Q: What is the target, and where does the binder sit?

A: It is a DUF2695 domain-containing protein from Actinomycetes. The site is mostly helical, with a hydrophobic patch flanked by charged residues. All structures and outcomes here are computed, with nothing measured at the bench.

Q: The target sequence is: MAVPPDKARRKQIRDQYKRAEREARAAALPMSREQLAELVEFVGDLVVSEGCDHTLRHTQVWIRAHDLEWTPIAGGLAELGGYCDCEVVMNCDPEDVFD

The starting minibinder, 91 residues long, is: SLRQSLVELKEAFASLVFTGDMKYLVRYRKLFREIMDAVDGLDIDMMELLYNVMARAKATMNRFLRLGPGGVDLEEIVKEHNRIVNEYLNQ

Predicted starting complex, target first:
Amino acid sequence: MAVPPDKARRKQIRDQYKRAEREARAAALPMSREQLAELVEFVGDLVVSEGCDHTLRHTQVWIRAHDLEWTPIAGGLAELGGYCDCEVVMNCDPEDVFD
Amino acid sequence: SLRQSLVELKEAFASLVFTGDMKYLVRYRKLFREIMDAVDGLDIDMMELLYNVMARAKATMNRFLRLGPGGVDLEEIVKEHNRIVNEYLNQ
């Protein structure tokens, strides 16, 4: 038996919107879901141990250590709301970006 | 439970704001994800309310992260975040 049309339709529209928005954001971020997950964990560990500095310094260390291009990644993180390491942790969750 | 996670979200935000300890940022993010994972289990009206509440709570957290503790009134930003989350909890 099908789900009631208006509830199913509302959920379908929202889910399609959320997924399409994340796919567009993911296309602007040239790294895989797994790379982003590793990045966020790395940055999270470092901000916990070293505190907030309002820069992307820990993010940049990880990106350069993995031979990725800094400028397009920094641009992609900014589109997701990640302008500093704390914001990368809060806003760049792979579950939100790729799902 | 969803209610407990929302209470803990308020506590993590307040703890982050007043202590500056980034373990509370990591805790907040994990709680946020847990709450969002529970949204699909709600009826439409409660799902719409929670989605709205969480979007505004996230915006308040992001304003704090952008401006830093020196750029906000700490008591007022915690009260704002609590008021937003309580819109759901008071249902």

How do they meet?

A: The binder uses helices 2 and 3. Its L25, Y28, F32, M61 and L65 surround target M90, and its M22 rests against target V47, V48 and C86. Binder R29 and R33 form salt bridges with target D93, as binder R66 does with target E87.

Q: Taking that as the running best, what does the replacement L65S in binder helix 3 do?

A: Predicted affinity is far lower. Leucine lies against target C86, E87 and M90, whereas serine only grazes target T71 and G75 in a shifted pose. A small polar side chain probably cannot cover the hydrophobic patch.

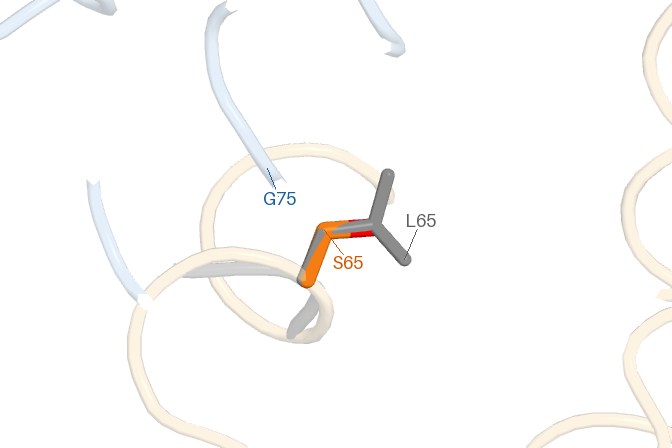
L65S near target G75, with the old binder laid onto the new pose, the old side chain gray, the new one orange and the target residue blue. Dashes in these pictures mark polar contacts in a single prediction; some don't hold up in repeat predictions, and the text doesn't count them.

Q: And R66Y, next door?

A: The modelled interface deteriorates sharply. Arginine leans on target Y83 and pairs with E87, while tyrosine hardly reaches target H54 and E87. Losing the positive charge is the likely cost.

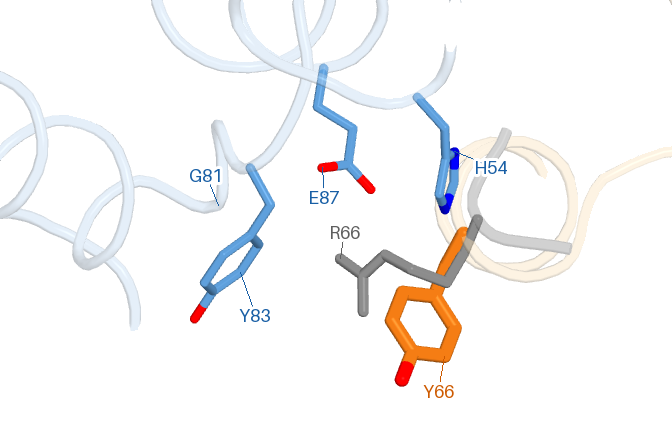
R66Y with target H54, G81, Y83 and E87.

Q: What about D37R in helix 2?

A: Predicted affinity increases, and this variant becomes the running best. Aspartate has no lasting contact, but the longer, positive arginine forms a salt bridge with target E95, which plausibly explains the gain.

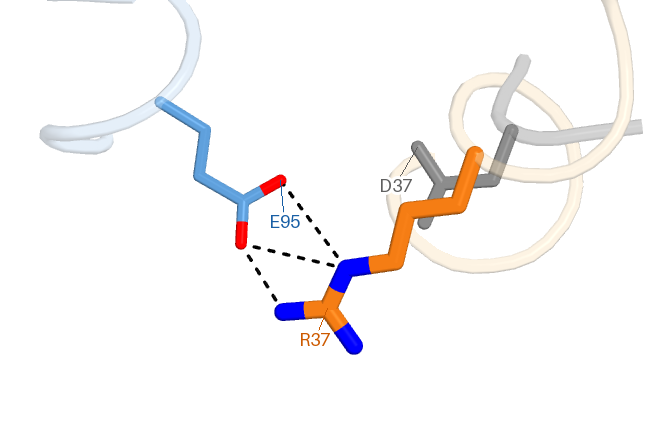
D37R with target E95.

Q: How do R29F in helix 2 and R66W in helix 3 fare together?

A: This variant is much less likely to bind, by the model. Binder R29 loses its salt bridges to target D93 and D96, and binder R66 its bridge to target E87. The binder moves, placing phenylalanine against target A78 and E79 and tryptophan against target P30, E69 and P72. The lost charge pairs probably matter, though each replacement's share is unclear.

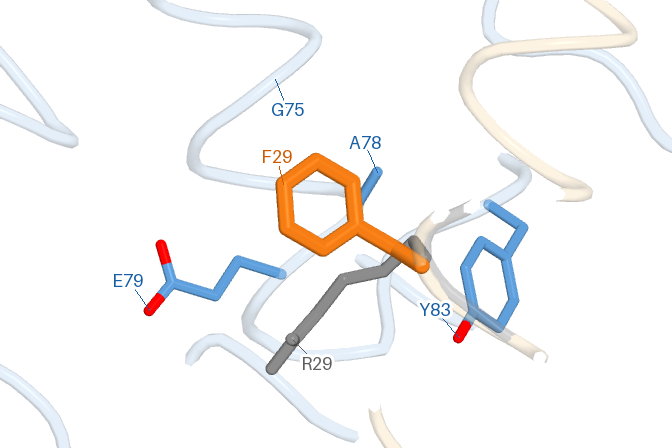
R29F with target G75, A78, E79 and Y83, the old binder laid onto the new pose.

Q: What happens with M22I in helix 2?

A: Predicted affinity decreases steeply. Both side chains touch target V47 and C86, so their own contacts do not explain it. Binder L25 does lose target V89, and binder L65 loses target C86, suggesting that branched isoleucine disturbs the neighbouring packing.

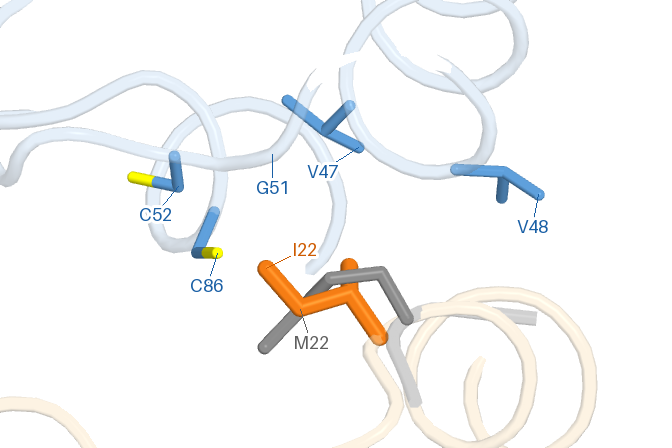
M22I with target V47, V48 and C86.

Q: And L25D in helix 2 with N62H in helix 3?

A: Predicted affinity is much lower. Leucine's packing against target C86, V89 and M90 goes, as does asparagine's hydrogen bond to target N91. In the displaced pose, aspartate brushes target Y83 and histidine meets target A28 and E79. Charge probably suits the hydrophobic patch poorly, but either replacement could contribute.

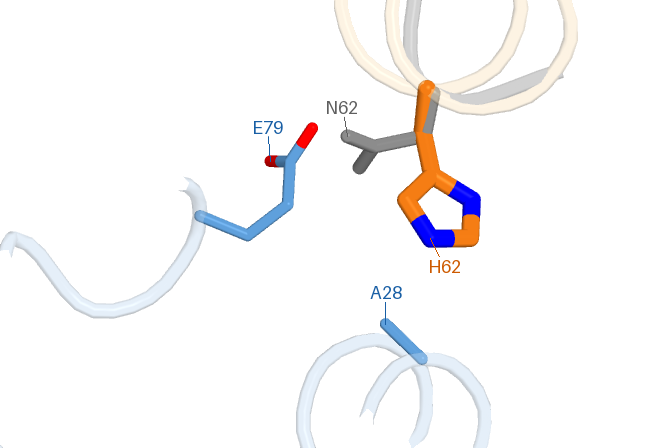
N62H with target A28 and E79, the old binder laid onto the new pose.

Q: What does M47A do in helix 3?

A: Predicted affinity is about the same, so the running best stands. Methionine lies along target R10 and I13, while alanine scarcely meets R10. That packing appears to add little.

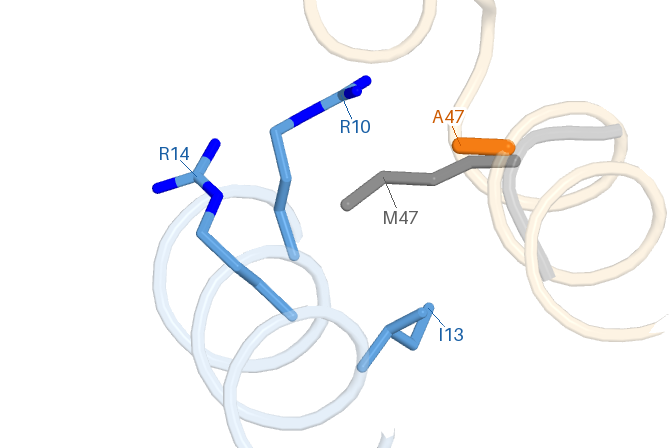
M47A with target R10, I13 and R14.

Q: And M47E together with its neighbour E48R?

A: The modelled interface improves, and both replacements join D37R in the running best. Binder position 47 trades its packing for salt bridges with target R14 and K18. Binder position 48 leaves target I13 and puts a positive charge near target R10, which looks unfavourable. Binder D40 also switches its bridge from target R14 to K18. An acid facing this basic helix makes chemical sense, but neither replacement is tested alone.

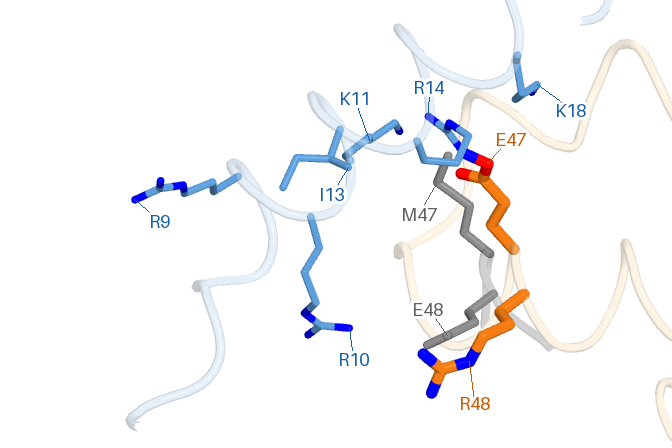
M47E and E48R with target R10, I13, R14 and K18.

Q: What about R66K?

A: Predicted affinity holds steady, and the running best keeps arginine. Lysine preserves the salt bridge to target E87. Set beside the tyrosine variant, this suggests that charge is what counts here.

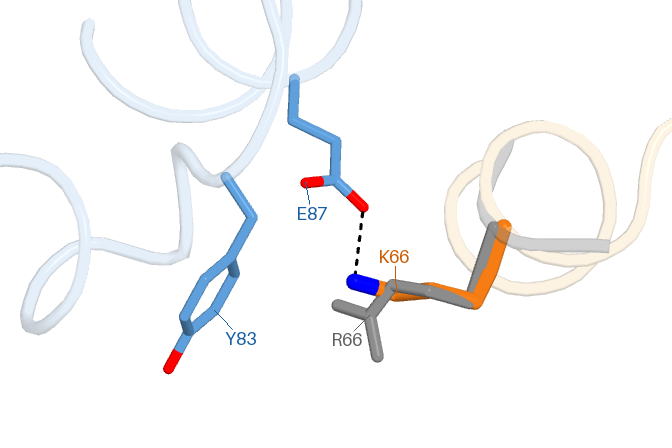
R66K with target Y83 and E87.

Q: How does K58Q in helix 3 compare?

A: It is about as likely to bind, by the model, and is not carried forward. Lysine touches target M90 and N91; glutamine stays against M90 and hydrogen bonds to N91, apparently an even exchange.

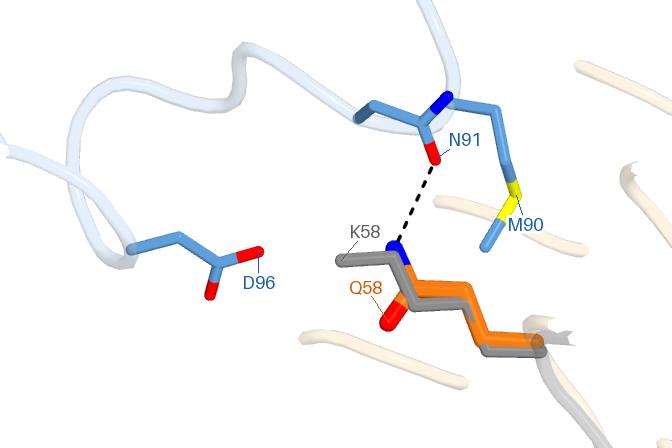
K58Q with target M90, N91 and D96.

Q: And R37S in helix 2 with D45N in helix 3?

A: Predicted affinity decreases. Binder R37 pairs with target E95, and binder D45 with target K7 and R10, but neither neutral replacement keeps a stable contact. The missing salt bridges are a likely cause, though their effects cannot be separated.

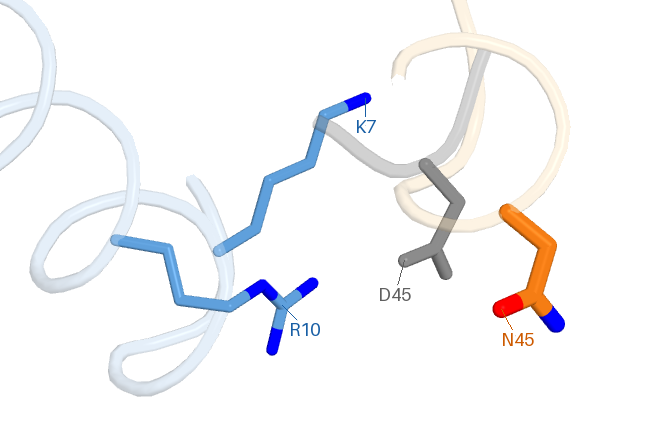
D45N with target K7 and R10.

Q: What does R29G do?

A: The modelled interface deteriorates greatly. Arginine lies against target V89 and M90, hydrogen bonds to the M90 backbone and bridges to target D93 and D96. Glycine does none of this and may also loosen the helix. Binder R33 loses its bridge to target D93 as well.

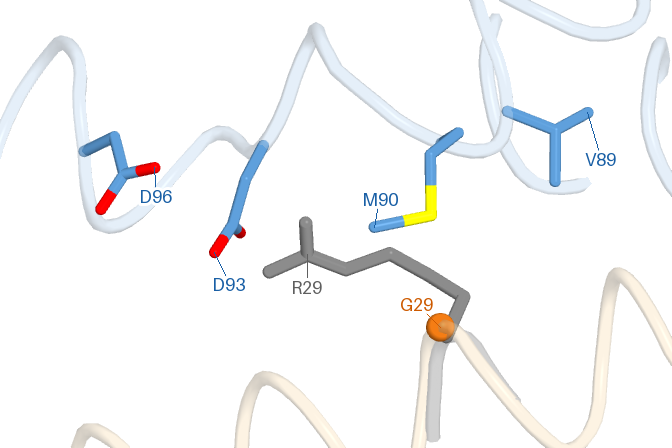
R29G with target V89, M90, D93 and D96.

Q: Back at binder position 58, what about K58H?

A: Predicted affinity is lower. Histidine touches target M90 and hydrogen bonds to N91 just as the tolerated glutamine does, so these contacts do not account for the difference. The rigid ring may nudge the binder, whose V26 loses contact with target G44.

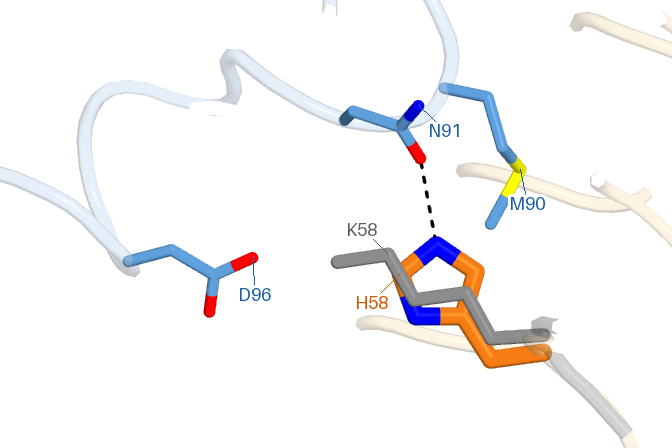
K58H with target M90, N91 and D96.

Q: And L25K?

A: By the model, this variant is far less likely to bind. Leucine nestles against target C86, V89 and M90, but with lysine the binder cannot be placed reliably. As with the variant containing aspartate here, the likely problem is charge in a hydrophobic spot.

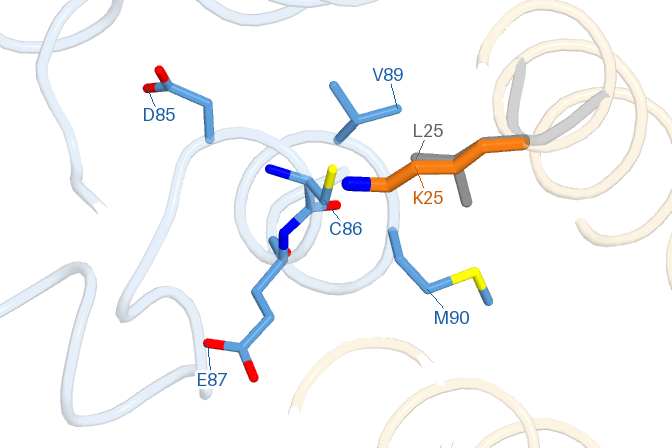
L25K laid onto the earlier design's pose, with target C86, V89 and M90.

Q: What happens with Q4D in helix 1?

A: Predicted affinity is essentially unchanged, and the running best stays. Neither residue engages the target consistently, which probably explains the indifference.

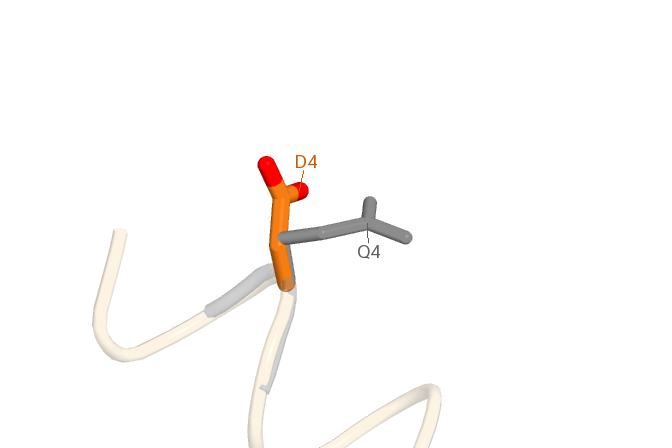
Q4D, with no target residue close enough to be drawn.

Q: And V26A in helix 2?

A: There is a large decrease in predicted affinity. Valine covers target G44 and V48, and with alanine the binder's placement becomes uncertain. Valine's bulk may fill the space left by the target glycine's lack of a side chain.

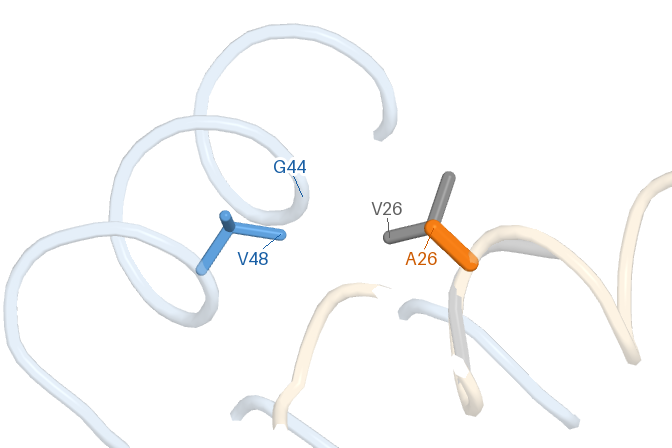
V26A laid onto the earlier design's pose, with target G44 and V48.

Q: How about D40R, further along that helix?

A: The modelled interface is about as good as before, so aspartate stays. Both residues make a backbone hydrogen bond with target K11. The replacement removes a like-charge approach to target D15 but also the bridge to target K18, and these effects may cancel.

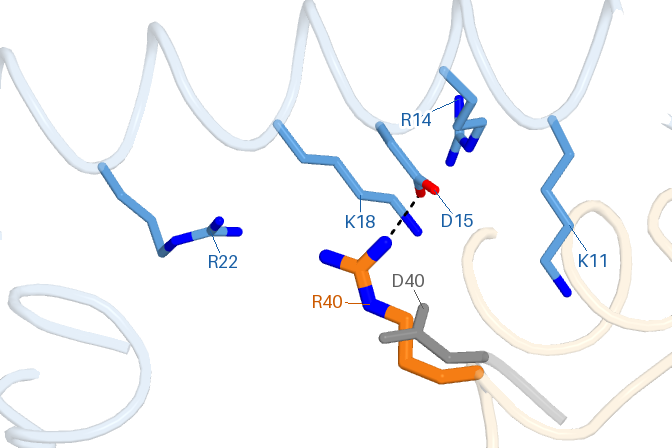
D40R with target K11, D15 and K18.

Q: What does Y51D in helix 3 do?

A: Predicted affinity is higher, making this the running best. Tyrosine has no persistent contact, whereas aspartate bridges to target R14 and K18, probably complementing that basic helix. Elsewhere, binder R33 gains a bridge to target E95, while binder R29 loses its contacts with target M90.

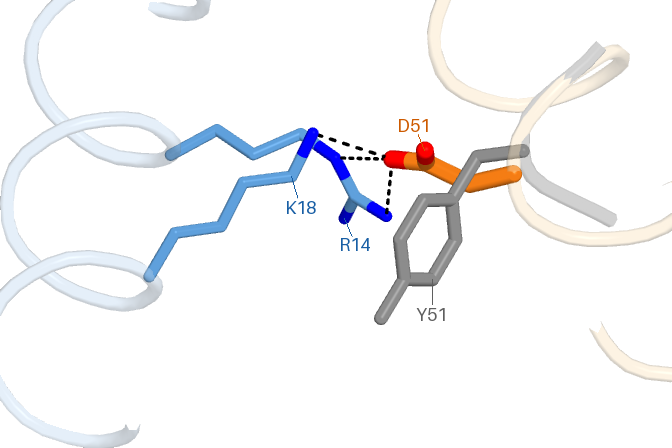
Y51D with target R14 and K18.

Q: Which design is best overall?

A: The one carrying D37R, M47E, E48R and Y51D. Its predicted affinity is far higher than the start's, and its interface is modelled with confidence. Its sequence is: SLRQSLVELKEAFASLVFTGDMKYLVRYRKLFREIMRAVDGLDIDMERLLDNVMARAKATMNRFLRLGPGGVDLEEIVKEHNRIVNEYLNQ

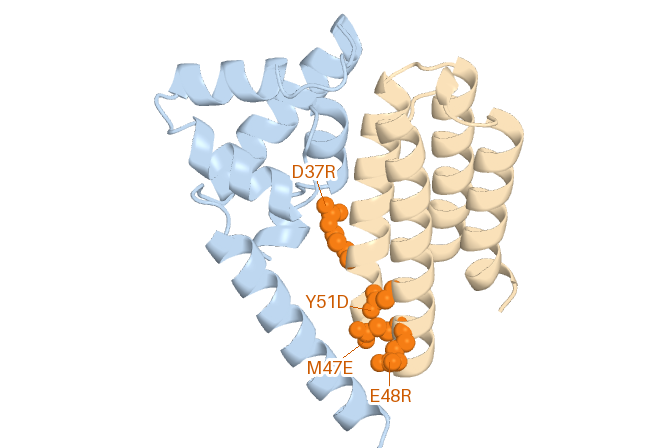
The whole final complex, target pale blue and binder pale orange, with the side chains that differ from the start as orange spheres.

Q: So what does this target want from a binder?

A: The predictions favour a closely fitted hydrophobic centre, with binder M22, L25, V26 and L65 covering target G44, V47, V48, C86, V89 and M90. They disfavour charge at binder position 25, small side chains at 26 and 65, and even isoleucine at 22.

Around that centre they favour complementary charges: arginine at binder position 37 for target E95, arginine or lysine at binder position 66 for target E87, and acids at binder positions 45, 47 and 51 for target K7, R10, R14 and K18. Among those acids, only D51 is tested alone. The predictions also favour keeping binder R29, and lysine or glutamine over histidine at binder position 58. Stripping the side chain from binder position 29, or trading the charge at 66 for an aromatic ring, is expected to weaken binding greatly.